Client: The target is a NUDIX hydrolase domain-containing protein from Sinorhizobium, and the sequence may be only one domain of it. The binder is a nanobody, numbered straight along the chain rather than by an antibody scheme.

Target: MSPDAQKVLIYATWRGSLLVFDEPDFPEIELQVPGGTIEPGESPEGAARREFFEETGLTLPDTATQFATRDFRYGKGDREICHRRHYFHVALEGEQRQT

Starting binder, our first baseline: QVQLQESGGGLVQAGGSLRLSCAVSGIIFSEYPMYWYRQAPGKQRELVAIIKTDGKGIYADSAKGRFTISRDNTKNTVYLQMDNLKPEDTAVYYCNADDESRQYWGQGTQVTVSS

The predicted pose of the binder on its target:
């Protein structure tokens, strides 16, 4: 069964700390990891590279690996929406910067 | 069967310009984003620019305002126009494509910026 959207999430760590962002225009939203919707023509890995680059300015290292895929289902009106999330992890080392 | 072939590198003085090209075969070019990476001696490979299928470019901070990524879907070619080059831009530049199954890399083209 095909999902309504596919998304990537990137859990990047440096010395045990997780890279997160707030949403200053929507302060009620809690801190988020880099991520977003997979676009036409992208693999999950390609989307992870793009979203990480857009949001952090950093190159996602080749050591990044997808560690999970989960389908999330929720109601919207009388319809069920399915989002497929692809979860990536990478340990940042060396000269990489988190900002 | 997918092939990426970079060209346009060379030696240029600081402040000069180069236009890199990457010819792509073996995929439906218009359906995929394209990437330019670079790697300087002793450094990790870094992403310089992405061009999306709709033609929108996304740039590293070091490239904004100086580099322009573009694509020509009729020639299956992606370009990187590099203006106001600096010695720190010296690197091998790689073209990269990612279809839904694997990544493809070119052989790279050397850019050397002298003072």
């Amino acid at each position: 069964m095909s999902p309504d959207a596919q998304k990537v999430l990137i859990y990047a760590t440096w010395r045990g700390s997780l890279l997160v962002f707030d949403e200053p225009d929507f302060p009620e939203i809690e801190l988020q990891v880099p991520g977003g919707t997979i676009e036409p023509g992208e693999s999950p890995e390609g989307a992870a590279r793009r979203e990480f680059f857009e949001e952090t300015g950093l190159t996602l290292p080749d050591t990044a690996t997808q560690f999970a895929t989960r389908d999330f289902r929720y109601g919207k009106g009388d319809r069920e929406i399915c989002h497929r999330r692809h979860y990536f992890h990478v340990a940042l080392e060396g000269e990489q910067r988190q900002t | 069967q997918v092939q990426l072939q970079e060209s346009g590198g060379g030696l240029v003085q600081a402040g000069g310009s180069l236009r890199l090209s990457c010819a792509v075969s073996g995929i439906i070019f218009s359906e995929y984003p394209m990437y330019w990476y670079r790697q300087a001696p002793g450094k990790q490979r870094e992403l310089v620019a992405i061009i999306k299928t709709d033609g929108k470019g996304i740039y590293a901070d070091s490239a904004k305002g100086r580099f322009t990524i573009s694509r020509d879907n009729t020639k299956n070619t992606v370009y990187l126009q590099m203006d106001n080059l600096k010695p720190e831009d010296t690197a091998v530049y790689y073209c990269n494509a990612d279809d839904e199954s694997r990544q493809y890399w070119g052989q790279g083209t050397q850019v050397t910026v002298s003072s």

All structures and binding effects discussed here are inferred by computation; none has been observed in an experiment.

Round one joins two replacements, Y59E + D98S. Binder Y59, in CDR2, only grazes target F53. Binder D98, in CDR3, hydrogen-bonds to target S43 and to the backbone of G46, and forms a salt bridge with target R49. How would you describe the impact of the pair on binding?

Consultant: Negative, most likely, and the predicted loss is large. The model no longer settles on a reliable placement, so no new contacts can be read. A likely reason is that serine carries no charge and cannot keep the salt bridge to R49, but Y59E changes too, so the blame cannot be divided. The baseline stays.

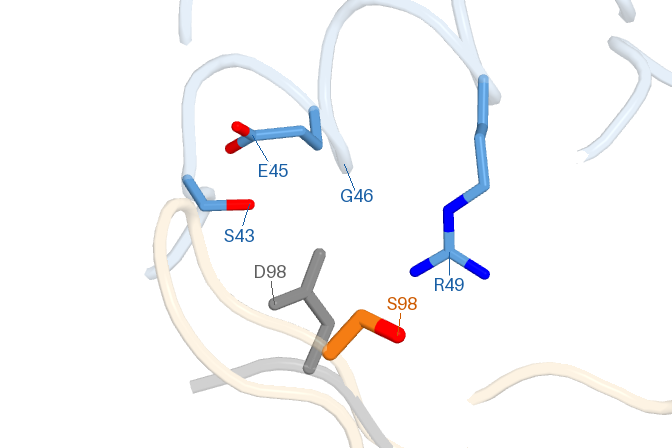
Close-up of D98S, laid onto the earlier design's pose, with the old side chain gray, the new one orange and target residues S43, E45, G46 and R49 blue. These views use one predicted model apiece and draw its polar contacts as dashes; a bond that most other predictions lack is treated as absent in the text.

Client: Next is N96T, also in CDR3. Binder N96 hydrogen-bonds to target R49. Does N96T improve binding to the target?

Consultant: No, it is predicted to make binding much worse. The modelled complex loses its dependable arrangement, leaving no contacts to trust for T96. Threonine is still polar, but it swaps asparagine's amide for a smaller hydroxyl group, which perhaps serves R49 less well. The baseline is unchanged.

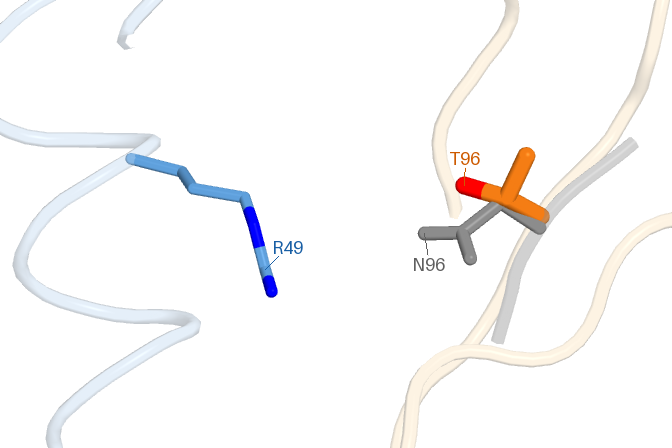
Close-up of N96T beside target R49.

Client: Now Q103N, near the end of CDR3. Binder Q103 both hydrogen-bonds to target R49 and packs against it. Is the Q103N variant worse at binding the target than the baseline?

Consultant: Yes, it is predicted to be far worse. No trustworthy pose emerges, so what N103 would touch is unknown. Asparagine has the same amide as glutamine on a shorter side chain, so the likely problem is reach. We keep the baseline.

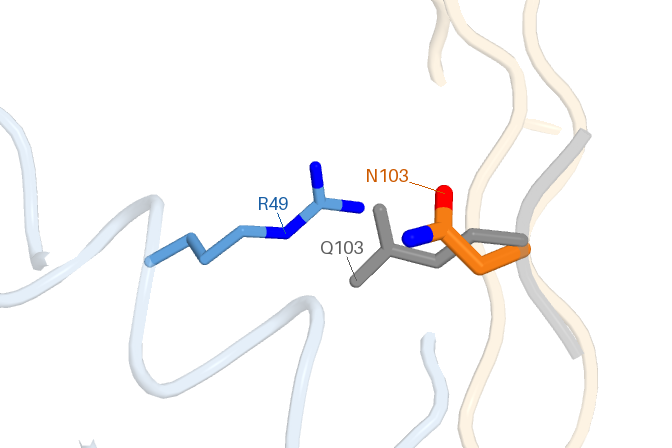
Close-up of Q103N, laid onto the earlier design's pose, beside target R49.

Client: Round four is Y35Q, in CDR1. Binder Y35 lays its side chain against target R49. Is Y35Q deleterious to binding of the target?

Consultant: Yes, deleterious by prediction, and strongly so. The binder's position becomes too uncertain to assign contacts to Q35. Glutamine is polar but has no aromatic ring, so it probably cannot replace the packing that tyrosine gives R49. The baseline holds.

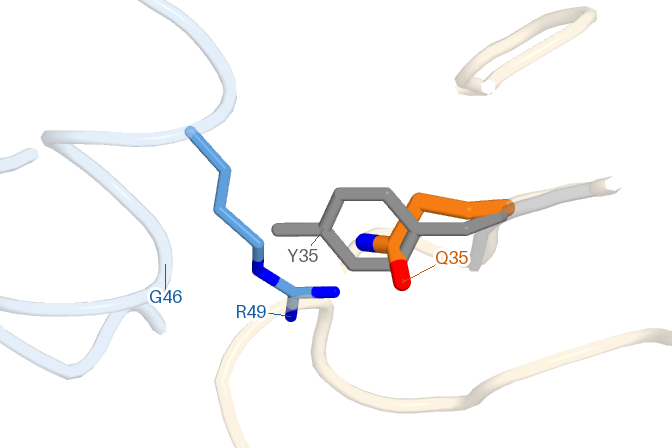
Close-up of Y35Q, laid onto the earlier design's pose, with target residues G46 and R49.

Client: Staying in CDR1, take Y32W. Binder Y32 packs on target G41, a loop residue. How would you describe the impact of Y32W on binding?

Consultant: Negative, most likely, with a large predicted drop. The model offers no firm placement for the variant. Tryptophan keeps the aromatic character but is bulkier than tyrosine, so crowding near the G41 loop is a reasonable guess, though not one the contacts can confirm. The baseline does not move.

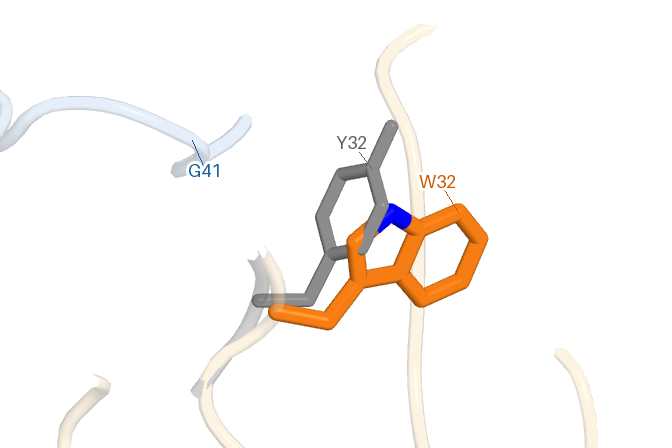
Close-up of Y32W beside target G41.

Client: Next, T53V in CDR2. Binder T53 makes only slight contact with target P40, in the same loop as G41. Does T53V improve binding to the target?

Consultant: Yes, it is predicted to bind better, so T53V is carried forward into a new baseline. V53 still touches the target lightly, now reaching both P40 and G41. Nearby, binder P33 takes up packing on G41 while Y32 gives its packing up. Valine is about threonine's size but nonpolar, which probably suits a spot beside a proline.

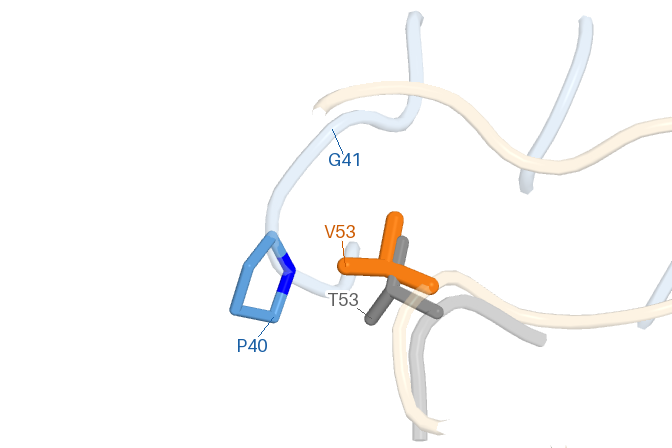
Close-up of T53V with target residues P40 and G41.

Client: With V53 in the baseline, round seven is P33Y. Binder P33, in CDR1, now packs on target G41. Is the P33Y variant worse at binding the target than the baseline?

Consultant: Yes, it is expected to be far worse. The computed pose is no longer dependable, and Y33 cannot be given any contacts. Tyrosine is much larger than proline, so it may not fit where P33 sits against the loop. The T53V design remains the baseline.

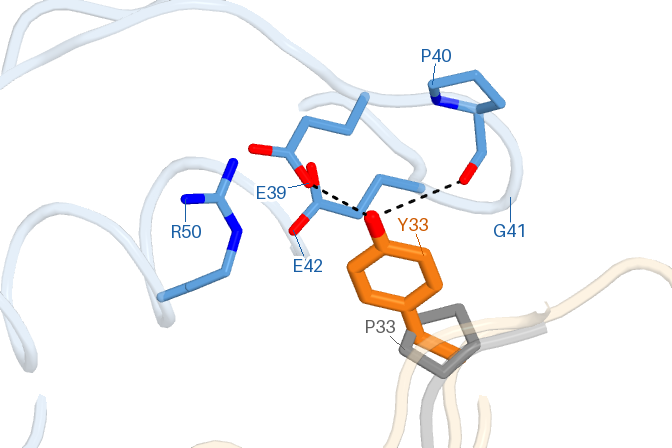
Close-up of P33Y with target residues E39, P40, G41, E42 and R50.

Client: Now a CDR3 pair, N96G + D98L. Binder N96 hydrogen-bonds to target R49. Binder D98 hydrogen-bonds to target S43 and holds its salt bridge with R49, although target E45, of like charge, is close by. Is the pair deleterious to binding of the target?

Consultant: Yes, the prediction is strongly deleterious. The variant finds no credible placement. Neither glycine nor leucine has a polar side chain to offer R49, which would plausibly remove two of its partners at once. The share of each replacement cannot be told from this round. The baseline stays as it was.

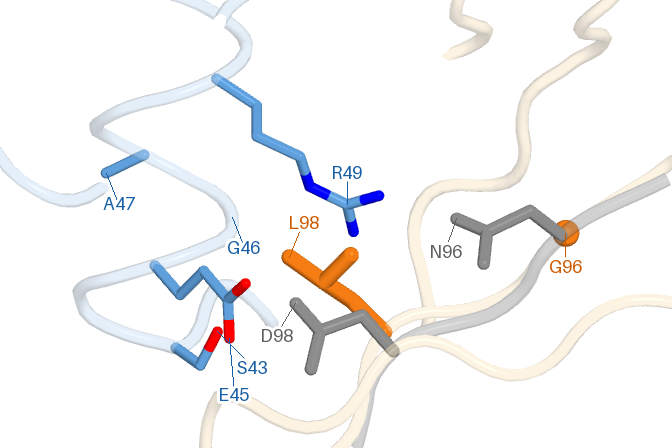
Close-up of N96G and D98L, laid onto the earlier design's pose, with target residues S43, E45, G46, A47 and R49.

Client: Round nine is I50D + D98N. Binder I50, in CDR2, packs on target R50 and F53, both in a helix. Binder D98 has the contacts just described, to S43 and R49, with E45 near. How would you describe the impact of I50D + D98N on binding?

Consultant: Negative, most likely, and by a wide predicted margin. Nothing reliable can be said about where D50 and N98 end up. The pair puts a charge where a greasy side chain met F53 and takes one away where it paired with R49, so either change could plausibly hurt. They were not separated. The baseline is kept.

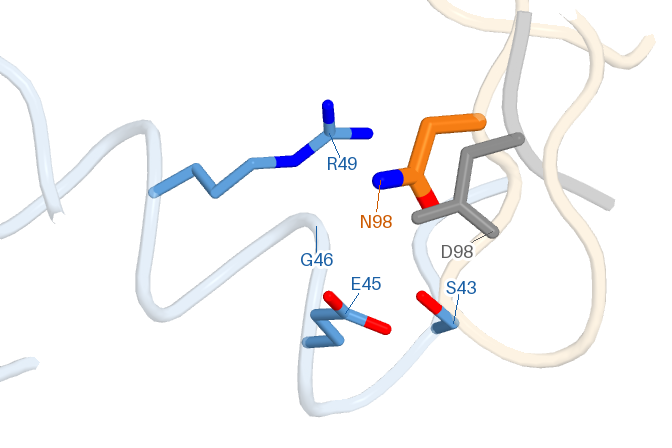
Close-up of D98N, laid onto the earlier design's pose, with target residues S43, E45, G46 and R49.

Client: Next come Y32N + K52A. Since T53V, binder Y32 only skims target G41. Binder K52, in CDR2, forms a salt bridge with target E39. Does this pair improve binding to the target?

Consultant: No, it is predicted to make binding much worse. The model cannot hold the variant in a consistent position. Alanine has no charge, so the salt bridge to E39 cannot survive, and that is the likelier cause given how little Y32 touches. Still, the pairing leaves this unproven. The baseline stands.

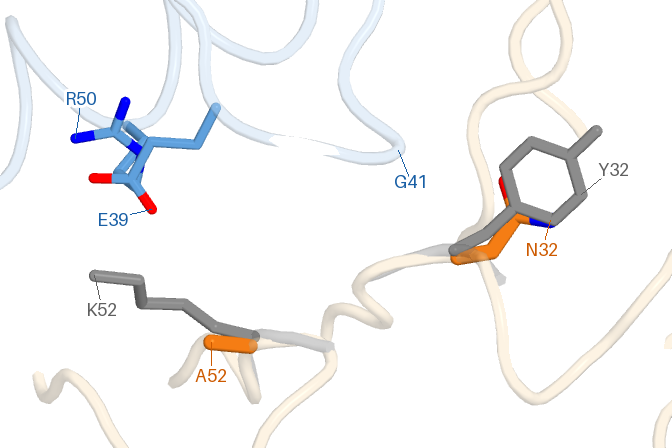
Close-up of Y32N and K52A, laid onto the earlier design's pose, with target residues E39, G41 and R50.

Client: Now I58P, a single replacement in CDR2. Binder I58 packs on three residues of the target helix: R50, F53 and E54. Is the I58P variant worse at binding the target than the baseline?

Consultant: Yes, it is predicted to be far worse. No confident arrangement comes back, so P58 has no contacts to report. Proline is nonpolar too, but smaller and more rigid than isoleucine, and it probably covers the helix less well. The baseline is untouched.

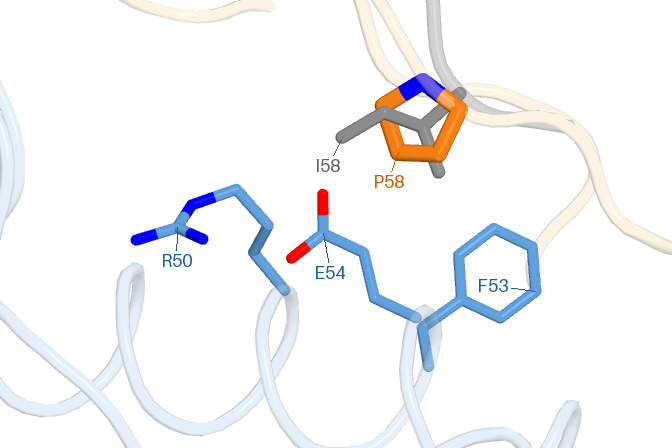
Close-up of I58P, laid onto the earlier design's pose, with target residues R50, F53 and E54.

Client: Round twelve joins P33V + I58Y. Binder P33 packs on target G41, and binder I58 on target R50, F53 and E54. Is the pair deleterious to binding of the target?

Consultant: Yes, deleterious according to the model, and heavily. The complex has no settled pose. Tyrosine at 58 is larger than isoleucine and brings a polar hydroxyl group to a spot that isoleucine fills with purely nonpolar bulk, which may be the trouble. P33V could contribute as well, and this round cannot say how much. The baseline remains.

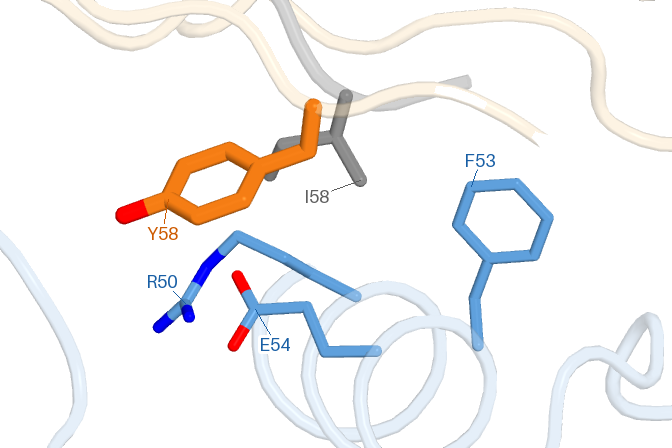
Close-up of I58Y with target residues R50, F53 and E54.

Client: Next, I50M + Y59R, both in CDR2. Binder I50 packs on target R50 and F53, while binder Y59 just brushes F53. How would you describe the impact of I50M + Y59R on binding?

Consultant: Negative, most likely, with another large predicted loss. Neither new side chain can be placed with confidence. Methionine is still nonpolar, whereas arginine adds positive charge to an area that already holds target R50, so repulsion is possible. That is only a guess, since the two changes came together. We stay with the baseline.

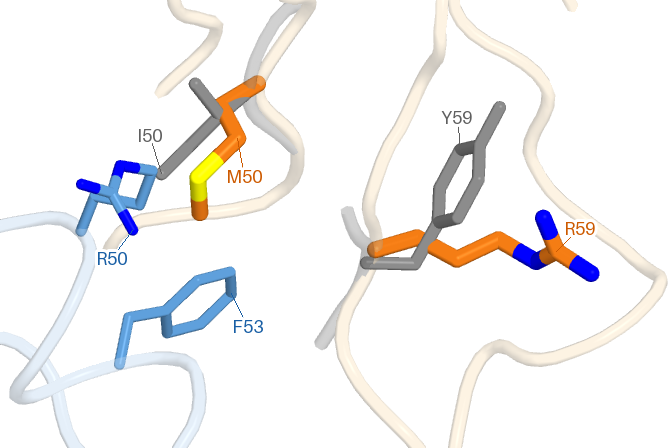
Close-up of I50M and Y59R, laid onto the earlier design's pose, with target residues R50 and F53.

Client: Round fourteen changes D98 alone, to tyrosine: D98Y. Binder D98 hydrogen-bonds to target S43 and forms the salt bridge with R49, with E45 nearby. Does D98Y improve binding to the target?

Consultant: No, it is predicted to make binding much worse. The model loses its grip on the pose here too. Tyrosine has no negative charge with which to pair R49, the probable reason. Because nothing else changes, this round ties a large predicted loss to position 98 itself. The baseline is the same.

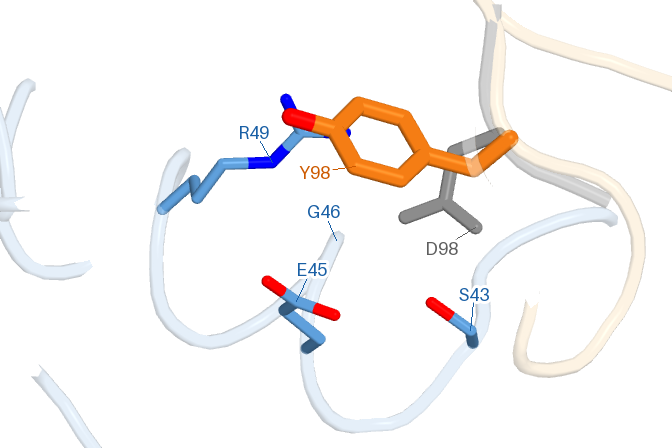
Close-up of D98Y, laid onto the earlier design's pose, with target residues S43, E45, G46 and R49.

Client: Now Y35W + N96I. Both old residues meet target R49: binder Y35 by packing, binder N96 by a hydrogen bond. Is this variant worse at binding the target than the baseline?

Consultant: Yes, the prediction is far worse. The modelled position is too unsure to show contacts for either residue. Isoleucine cannot hydrogen-bond through its side chain, so R49 probably loses that partner. Tryptophan does keep an aromatic ring at 35, and its own effect is hidden by the pairing. The baseline carries on.

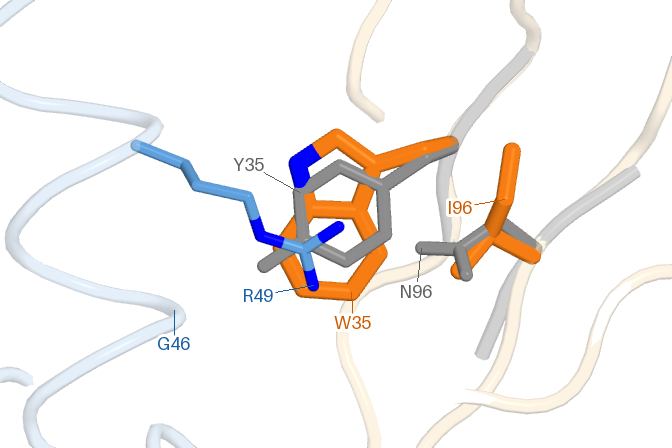
Close-up of Y35W and N96I, laid onto the earlier design's pose, with target residues G46 and R49.

Client: Back to the end of CDR3 with Q103M. In the baseline, binder Q103 hydrogen-bonds to target E45 and R49 and packs on R49. Is Q103M deleterious to binding of the target?

Consultant: No, it is neutral by prediction, about level with the baseline, so it is not carried forward. M103 drops the hydrogen bonds but still packs on R49. Methionine is about as long as glutamine, which suggests that reach and packing matter more here than polarity. That also fits the poor forecast for the shorter asparagine.

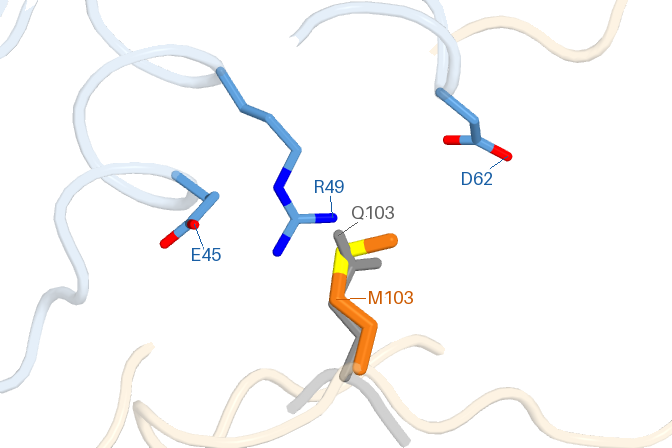
Close-up of Q103M with target residues E45, R49 and D62.

Client: Round seventeen joins Y32S + S101G. Binder Y32, in CDR1, touches target G41 only lightly, and binder S101, in CDR3, has no steady contact with the target. How would you describe the impact of Y32S + S101G on binding?

Consultant: Positive, most likely; the pair is predicted to bind better, and both replacements join the baseline. S32 has no lasting contact with the target, while G101 lightly touches S43 and E45. Such small changes do not really explain the gain. Both new side chains are smaller, so relief of crowding is possible, but neither replacement can take the credit alone.

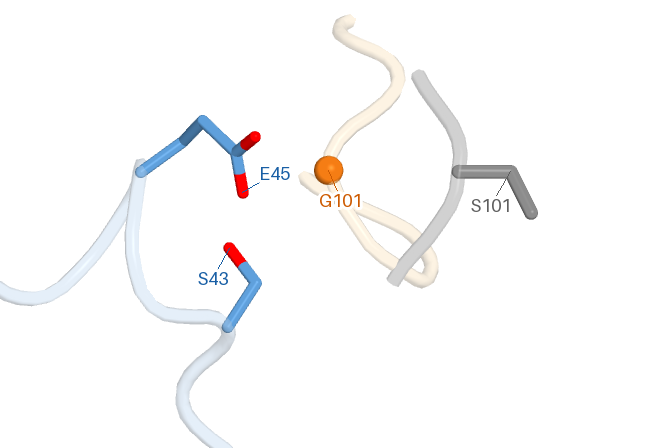
Close-up of S101G, with the old binder laid onto the new pose, and target residues S43 and E45.

Client: From this new baseline, take I58F + N96D. Binder I58 packs on target R50, F53 and E54, and binder N96 hydrogen-bonds to R49. Does the pair improve binding to the target?

Consultant: No, it is predicted to make binding much worse. The model gives no pose worth reading. Aspartate might have been expected to suit the positive R49, and phenylalanine is at least nonpolar, so the contacts do not explain the result. Phenylalanine's greater size is one possible factor. The baseline is retained.

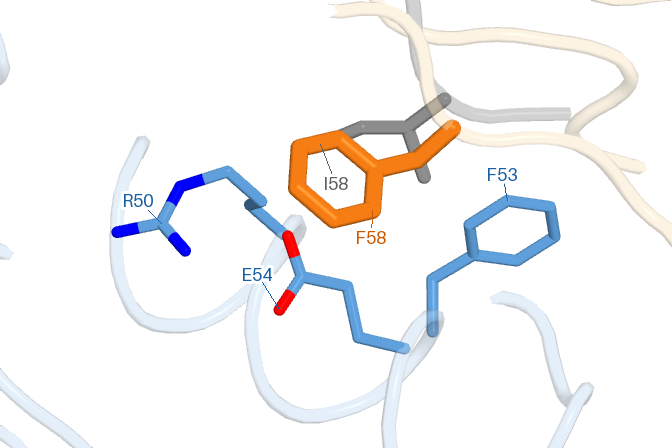
Close-up of I58F with target residues R50, F53 and E54.

Client: Round nineteen tests N96I by itself. Binder N96 still hydrogen-bonds to target R49. Is the N96I variant worse at binding the target than the baseline?

Consultant: Yes, it is predicted to be far worse. This time there are contacts to compare: I96 has no steady hold on the target, binder Y35 stops packing on R49, and binder Y37 loses its hydrogen bond to R49. Isoleucine's side chain cannot hydrogen-bond, and the neighbors' grip on R49 appears to go with it. The baseline stays.

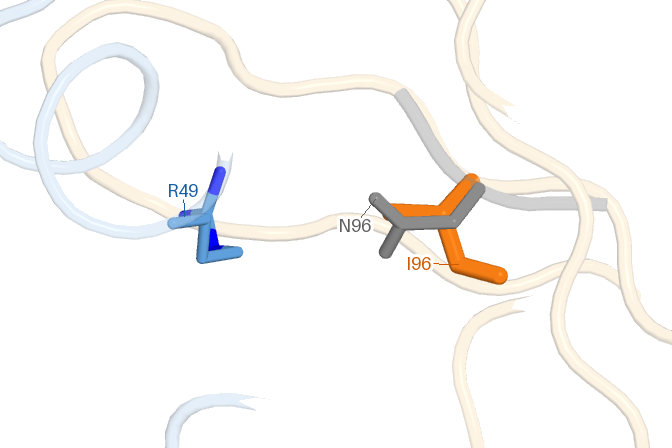
Close-up of N96I beside target R49.

Client: Which design is the overall best, then?

Consultant: The baseline from round seventeen, which is the starting binder with T53V, Y32S and S101G. It is predicted to bind far better than the start, and confidence in its modelled interface is moderate.

Final binder: QVQLQESGGGLVQAGGSLRLSCAVSGIIFSESPMYWYRQAPGKQRELVAIIKVDGKGIYADSAKGRFTISRDNTKNTVYLQMDNLKPEDTAVYYCNADDEGRQYWGQGTQVTVSS

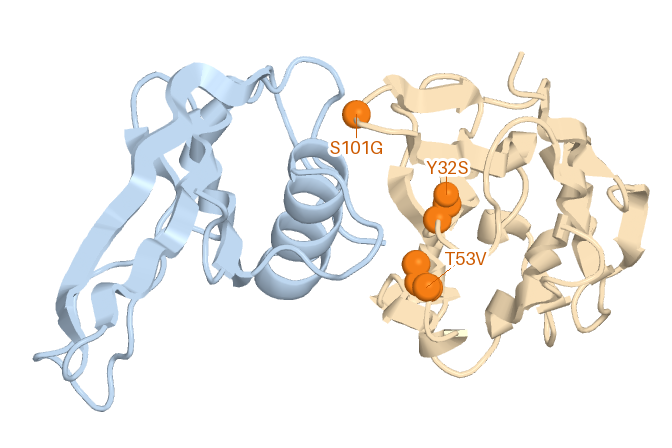
The whole final complex, with the target pale blue, the binder pale orange and the side chains that differ from the start shown as orange spheres.

Client: What does this target want from a binder?

Consultant: Above all, the predictions favor a good grip on target R49. Binder D98 should keep its negative charge: every replacement there is forecast to fail, and D98Y shows it in isolation. Binder N96 should stay asparagine, since threonine and isoleucine each fail alone. Y35 seems to need its aromatic ring, because glutamine fails, though tryptophan was never tried by itself. Position 103 wants a long side chain that packs on R49; glutamine and methionine look equal, and asparagine looks too short. Framework Y37 also hydrogen-bonds to R49, but was never varied.

The second need is a nonpolar surface against the target helix at R50 and F53. I58 is best left as isoleucine: proline fails alone, while tyrosine and phenylalanine fail only in pairs. I50 packs there too, but aspartate and methionine were tried only alongside other changes, so the case for keeping it is softer. Framework L47 and A60 also pack on F53 and were not tested.

Around the loop at E39, P40 and G41, the predictions favor keeping K52 for its positive charge opposite E39, though its loss was seen only in a pair. They favor a small nonpolar side chain at 53, and avoiding bulk at 32 and 33, where tryptophan and tyrosine respectively fail alone. Serine at 32 and glycine at 101 are worth keeping together, since their separate effects are unknown.